User: Which surface of the Cryobacterium DUF2087 domain-containing protein does this minibinder cover?

Target: MNTTQPHIDEILRAFFERELEGSRGPITRQRITRVYQRLLVCLETDAESILVGDDRVLLAAERELEPDGAFVRTMHADDLLFGLESFLREPWLDPMKQERQDQRVQLRLTSGLIRMLLLARLIDRYRYACPLAELQARIATLSRPLYPRRMQQIIPGVEPWR

Starting binder: MDRERYERVRAEFLAYLERYARDNGISPDVAEAIREDPEFDEFVAEMADDPEYHPFSSLRWQRQFLEFIEQQIEKYRAEAAAR

A model of the two together, with the target as the first chain:
């Protein structure tokens, strides 16, 4: 099968390089880097539960050749979208073990990633309208207790996607 | 099987199907065929029996259901074209 779609590793590299370039200081860069590494581990760990159909065979074949990063080298934006749902669940987002600021950054970056996928037309907003609505609702719910009550209606960086 | 849970899960998948069909231009005839196919009720029963299924925030089951309805759409479009 011939495809012109970028793989997940290319998508993530472009997104996180931009986020790191735009960050204000070393503490924020450390938090962004931790989120990036955490996402890479999440995607490889949860790969079988993310994938449907014959892509599992492709992943197994790639893992026999080079297991490190096999999922992100072989899969595309649709699989990333559903992998981000895994990234919002324990153990990858863990209110009991993660610092509040790390959770905020993780949620903001997850929302920003989905926004980029939509703006770049890497995912079809009509095909995935229901999953996108659920992800938006979950991000909003998870973000709310991380901010003071006065800010909970206007949470930075997690606005609804157009 | 818990009948009440089955009916809740069925209602959710019907709402999903209706929204998907509207957003993606699926004909009402194809959407109705999918709703009436015994495979739809079998899929719902399997999901209702899964103790880990959660109706409000489970994208895992939404992905499985999306695969199911796209396969069913292909099936019924192919049958219509063969006539």
């Amino acid at each position: 099968m011939n495809t012109t779609q970028p793989h997940i590793d290319e998508i993530l590299r472009a997104f996180f390089e931009r986020e790191l370039e735009g960050s204000r200081g070393p503490i924020t860069r450390q938090r962004i880097t931790r989120v990036y590494q955490r996402l890479l581990v999440c995607l490889e760990t949860d790969a079988e539960s993310i994938l449907v159909g014959d892509d599992r065979v492709l992943l197994a074949a790639e893992r026999e050749l080079e297991p490190d990063g096999a999922f992100v080298r072989t899969m595309h934006a649709d699989d990333l979208l559903f992998g981000l749902e895994s990234f919002l669940r324990e153990p990858w987002l863990d209110p009991m073990k993660q610092e509040r600021q790390d959770q905020r950054v993780q949620l903001r970056l997850t929302s920003g990633l989905i926004r980029m996928l939509l703006l770049a037309r890497l995912i079809d907003r009509y095909r995935y309208a229901c999953p996108l609505a659920e992800l938006q609702a979950r991000i909003a719910t998870l973000s709310r207790p991380l901010y003071p009550r006065r800010m909970q209606q206007i949470i930075p960086g997690v606005e609804p996607w157009r | 099987m818990d009948r009440e849970r089955y009916e809740r899960v069925r209602a959710e998948f019907l709402a999903y199907l209706e929204r998907y069909a509207r957003d993606n231009g699926i004909s009402p005839d194809v959407a109705e065929a999918i709703r009436e196919d015994p495979e739809f009720d079998e899929f719902v029963a399997e999901m209702a029996d899964d103790p880990e299924y959660h109706p409000f925030s489970s994208l895992r089951w939404q992905r499985q259901f999306l695969e199911f309805i796209e396969q069913q759409i292909e099936k019924y479009r192919a049958e219509a074209a063969a006539r």

Reply: It covers a mostly helical surface, where the target's nonpolar Val52, Phe82, Pro131 and Leu135 lie among the charged Asp79, Glu85 and Arg127. The binder meets it with helices 1 and 4 and the loop before helix 4. All structures and outcomes here are computed predictions, with nothing measured experimentally.

User: Call the best design so far the parent. What does the first step, F56Y with R63Q, do?

Reply: It is predicted to destabilize the complex greatly. Binder Arg63 forms a salt bridge with target Asp79, hydrogen-bonds to the Ile50 backbone and rests against Val52 and Phe82, while binder Phe56 only grazes the target. Glutamine lacks arginine's charge and reach, a plausible cause, but the variant cannot be placed reliably.

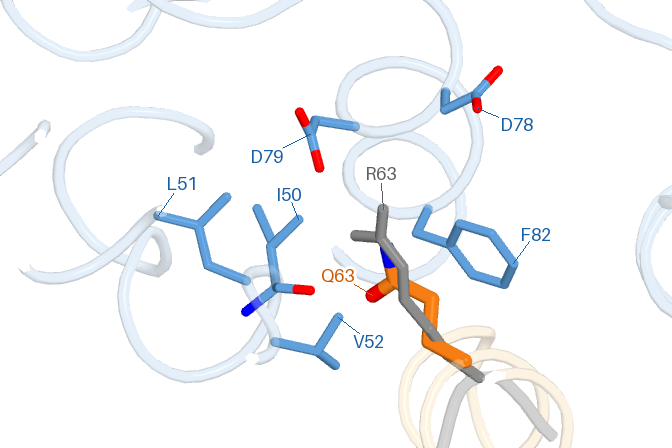
R63Q overlaid on the parent's pose, with the old side chain gray, the new orange, and target residues including Ile50, Asp79 and Phe82 blue. Throughout, dashed lines are the polar contacts of just the one model drawn; the text goes by what most predictions agree on, which may be fewer bonds.

User: And S57R with R63E?

Reply: Strong destabilization is predicted again, with no dependable pose. Binder Ser57 makes little contact, whereas glutamate at 63 would face target Asp79, probably turning attraction into repulsion.

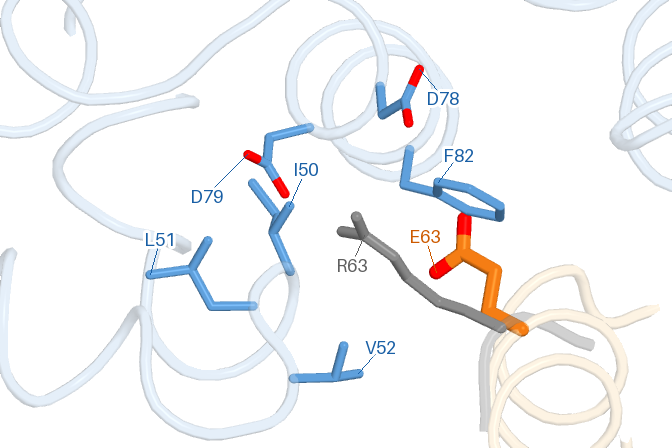
R63E overlaid on the parent's pose, near target Asp78, Asp79 and Phe82.

User: What about E32R with L66I?

Reply: This pair is predicted to stabilize the complex greatly and becomes the parent. In helix 4, Leu66 contacts target Tyr128, while Ile66 also reaches Arg127 and Pro131, suggesting that its branching fits better. New hydrogen bonds appear at binder Asn24, Leu59 and Arg60. Position 32, in helix 2, makes no lasting contact either way, though its contribution cannot be excluded.

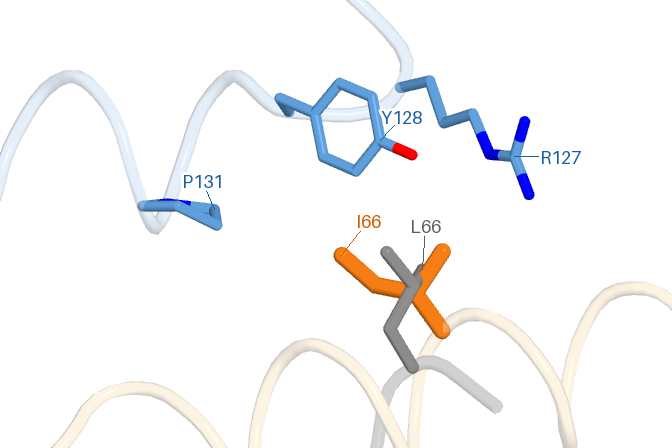
L66I beside target Arg127, Tyr128 and Pro131.

User: How do I66Q and E67K fare?

Reply: They are predicted to destabilize the complex severely, leaving its arrangement uncertain. Glutamine puts a polar amide where isoleucine packs, and lysine reverses a binder charge beside target Val52. Either could be responsible.

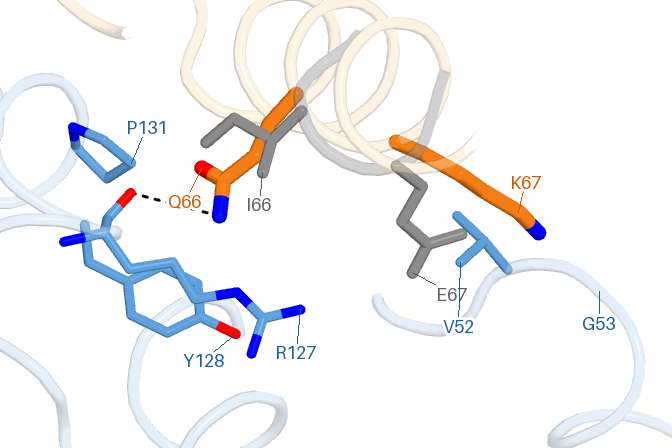
I66Q and E67K with target Val52, Arg127, Tyr128 and Pro131.

User: What follows from D23W with L59K?

Reply: A large predicted destabilization, without a trustworthy pose. The binder's loop residue Leu59 nestles among target Phe82, Pro131 and Leu135, where burying lysine's charge is probably costly. Tryptophan at 23 might also crowd target Ala129.

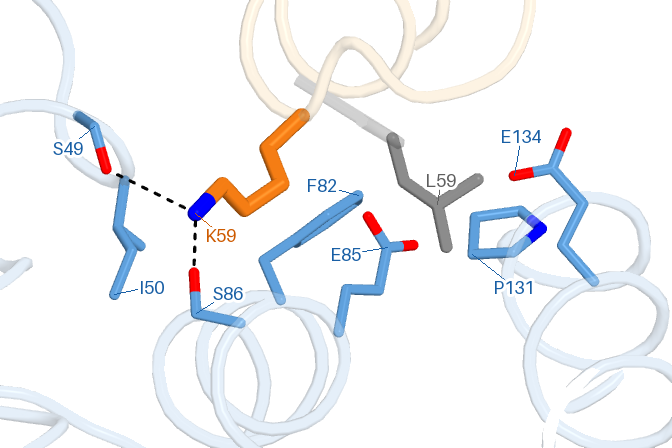
L59K among target Phe82, Glu85, Pro131 and Glu134.

User: And S57G with Q64L?

Reply: These are predicted to stabilize the complex, and both carry forward. Ser57 only brushes the target, but Gly57 makes a backbone hydrogen bond to target Arg138, perhaps because glycine lets the loop bend more freely. In helix 4, Leu64 lays a nonpolar side chain against target Val52, which glutamine hardly reaches. Either or both may help.

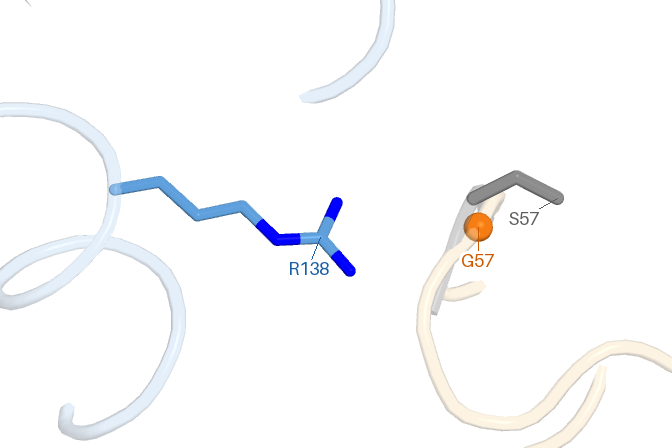
S57G beside target Arg138.

User: What do R19F and I66V do?

Reply: The prediction is that they destabilize the complex, so the parent stays. Binder position 19 contacts target Cys130 with either side chain. Valine, one carbon smaller than isoleucine, keeps target Arg127 but loses Tyr128 and Pro131, the likelier explanation.

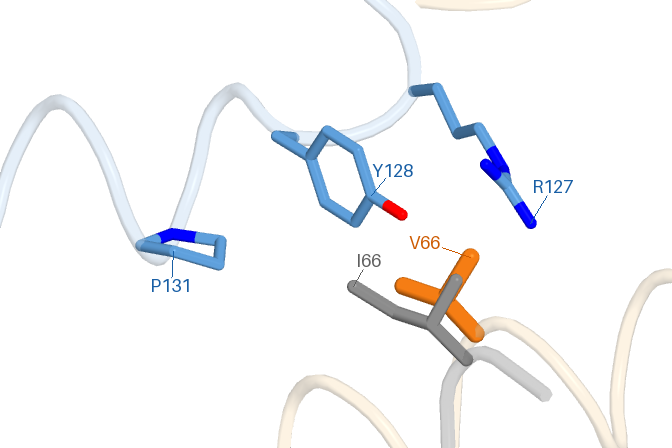
I66V near target Arg127, Tyr128 and Pro131.

User: How about D23I with R35A?

Reply: This step is predicted to stabilize the complex, giving a new parent. In helix 1, Ile23 keeps aspartate's contact with target Ala129 and adds Tyr126, so a nonpolar side chain seems to suit this patch. Binder position 35 has no persistent contact before or after, but the two effects are not separated.

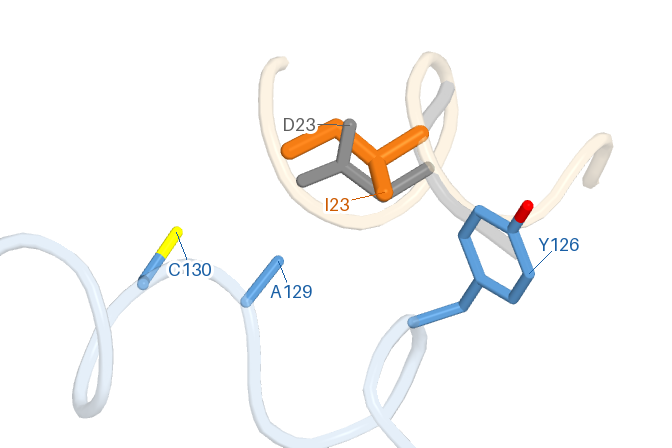
D23I beside target Tyr126, Ala129 and Cys130.

User: What happens with Y16F and S58D?

Reply: Together they are predicted to destabilize the complex sharply. Binder Phe16 still lies against target Cys130, as tyrosine does. In the loop, however, aspartate replaces a scarcely engaged serine and brings negative charge near target Glu85. Repulsion may explain why binder Phe56 and Leu59 both lose target Arg138.

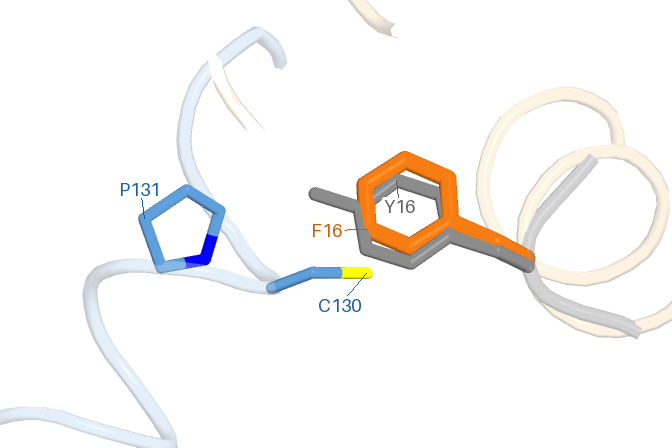
Y16F beside target Cys130 and Pro131.

User: And R60W with I66G?

Reply: Severe destabilization is predicted, and no reliable pose emerges. Binder Arg60 hydrogen-bonds to the backbone of target Ser49 and Leu51, despite the like charge of target Arg56 nearby. Tryptophan is unlikely to reproduce those bonds, and glycine removes the packing side chain at 66.

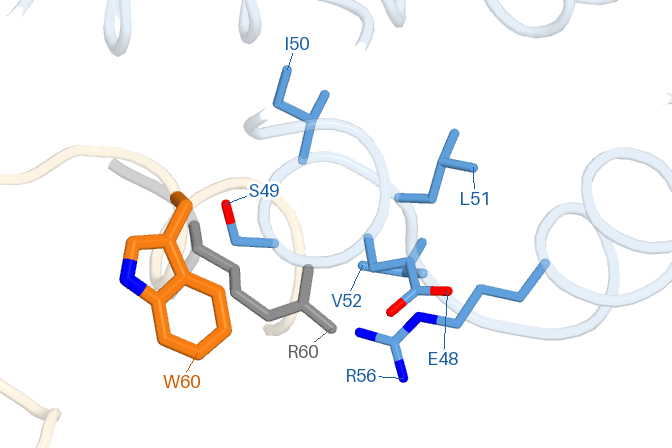
R60W near target Ser49, Leu51 and Arg56.

User: Where do L64F and E70D lead?

Reply: They are predicted to destabilize the complex. Phe64 retains the contact with target Val52, and Asp70 makes a salt bridge to target Arg127, which the parent's glutamate only skims. Yet binder Arg60, Arg63 and Glu67 each lose a contact, suggesting that helix 4 sits less well overall.

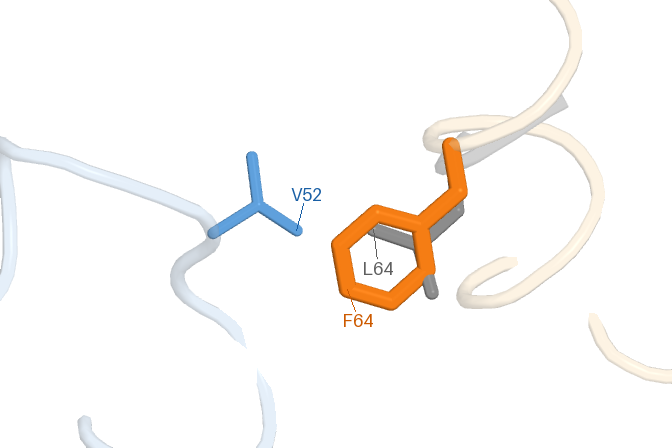
L64F beside target Val52.

User: What about F56H with Q62D?

Reply: This pair is also predicted to destabilize the complex. The backbone hydrogen bond from binder position 56 to target Arg138 survives. The shorter Asp62 nearly loses glutamine's contact with target Pro131, and binder Leu59 and Glu67 each shed a contact, so looser packing may be the cause.

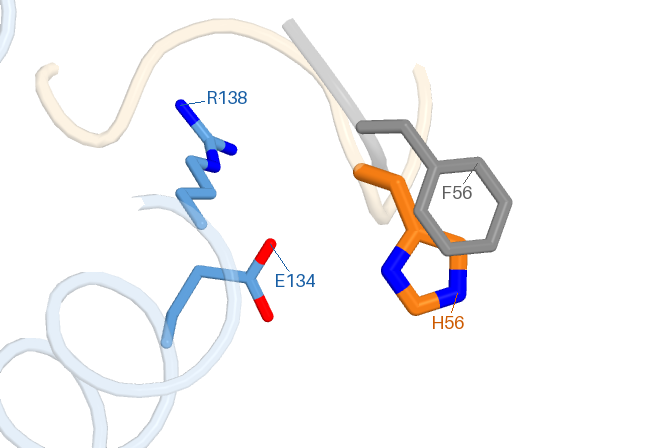
F56H near target Glu134 and Arg138.

User: How do N24W and R63K compare with the parent?

Reply: They are predicted to destabilize the complex greatly. Lys63 preserves the salt bridge to target Asp79 but loses the hydrogen bond to Ile50's backbone. Binder Asn24 bonds to the backbone of target Tyr126 and Arg127, while tryptophan keeps only the first bond. These backbone bonds may matter alongside charge, though neither substitution is isolated.

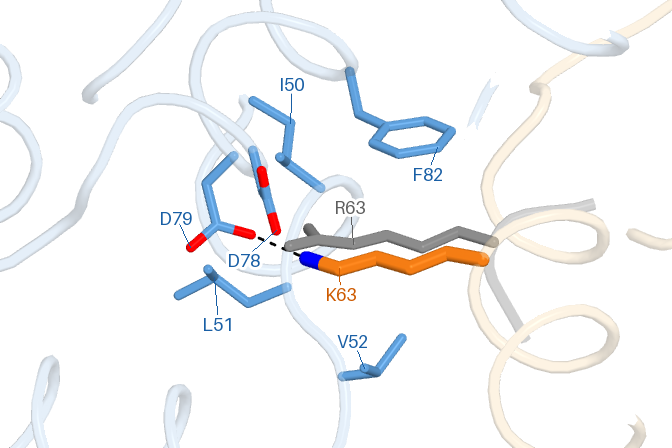
R63K with target Ile50, Val52, Asp79 and Phe82.

User: And S58Y with L59Y?

Reply: The complex is predicted to be strongly destabilized. Binder position 58 stays peripheral, but Tyr59 abandons leucine's contacts with target Phe82, Pro131 and Leu135, lying against Glu85, Ser86 and Arg89. Its ring is probably too large for the pocket.

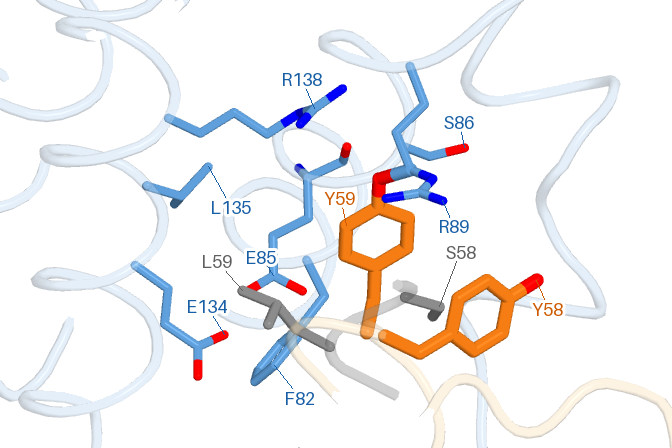
L59Y and S58Y near target Phe82, Glu85, Arg89 and Leu135.

User: What comes of R19Y with R60I?

Reply: These substitutions are predicted to destabilize the complex by a wide margin. Tyr19 maintains contact with target Cys130, while Ile60 makes only glancing contacts. Its side chain cannot donate arginine's hydrogen bonds to target Ser49 and Leu51, which likely contributes.

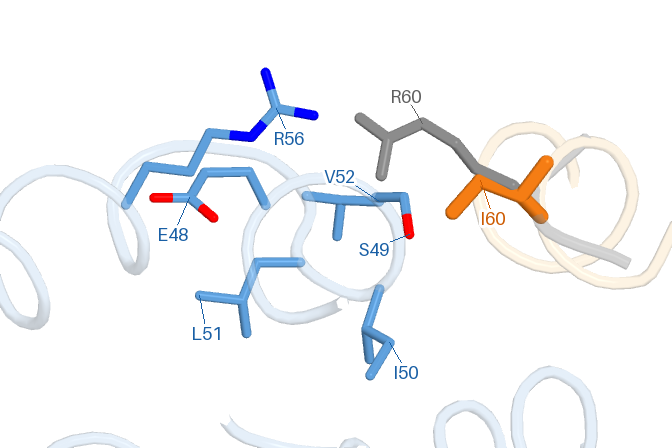
R60I near target Ser49, Ile50, Leu51 and Val52.

User: And F56M with S58D?

Reply: Destabilization is predicted, so the parent stands. Met56 loses the backbone hydrogen bond to target Arg138, and Asp58 again approaches the like-charged target Glu85. Both steps containing S58D lose that bond, consistent with repulsion disturbing the loop.

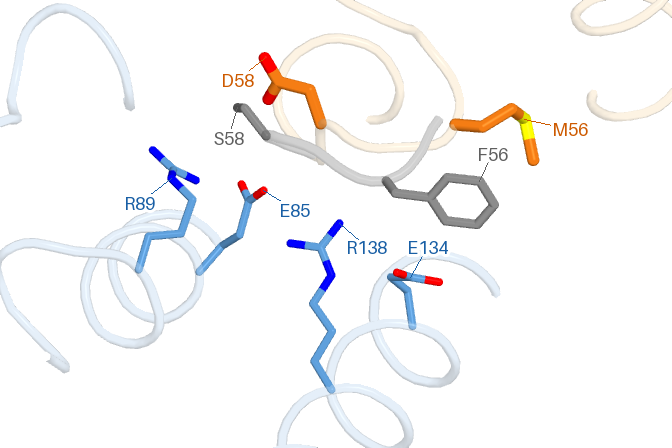
S58D and F56M with target Glu85, Arg89 and Arg138.

User: Which design is best overall?

Reply: The one carrying D23I, E32R, R35A, S57G, Q64L and L66I. It has a confidently modelled interface and is predicted to form a far more stable complex than the starting binder.

Final binder: MDRERYERVRAEFLAYLERYARINGISPDVARAIAEDPEFDEFVAEMADDPEYHPFGSLRWQRLFIEFIEQQIEKYRAEAAAR

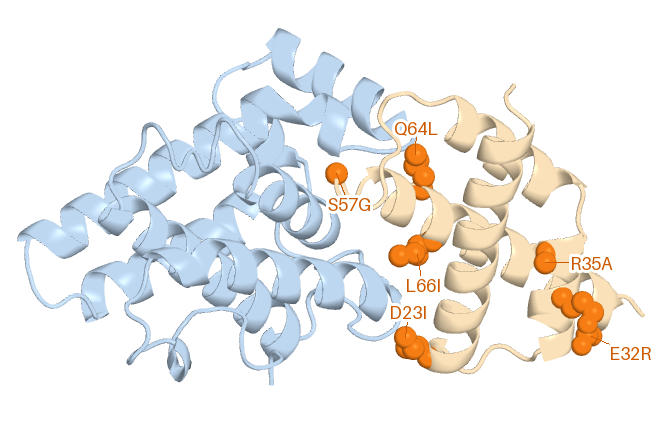
The final complex, with the target pale blue, the binder pale orange and the substituted side chains as orange spheres.

User: What does this target want from a binder?

Reply: The predictions favor leucine at binder position 59 for the nonpolar pocket, arginine at 63 for target Asp79, and Asn24, Arg60 and Arg63 for hydrogen bonds to the target's backbone. Around these, they favor nonpolar packing from binder Ile23, Leu64 and Ile66, glutamine's reach at 62, and glycine at 57, where the loop meets target Arg138.

They disfavor acidic residues at binder positions 58 and 63, charge or bulk at 59, nonpolar replacements at 60, and smaller or polar side chains at 66. Because the substitutions come in pairs, each individual preference remains an inference.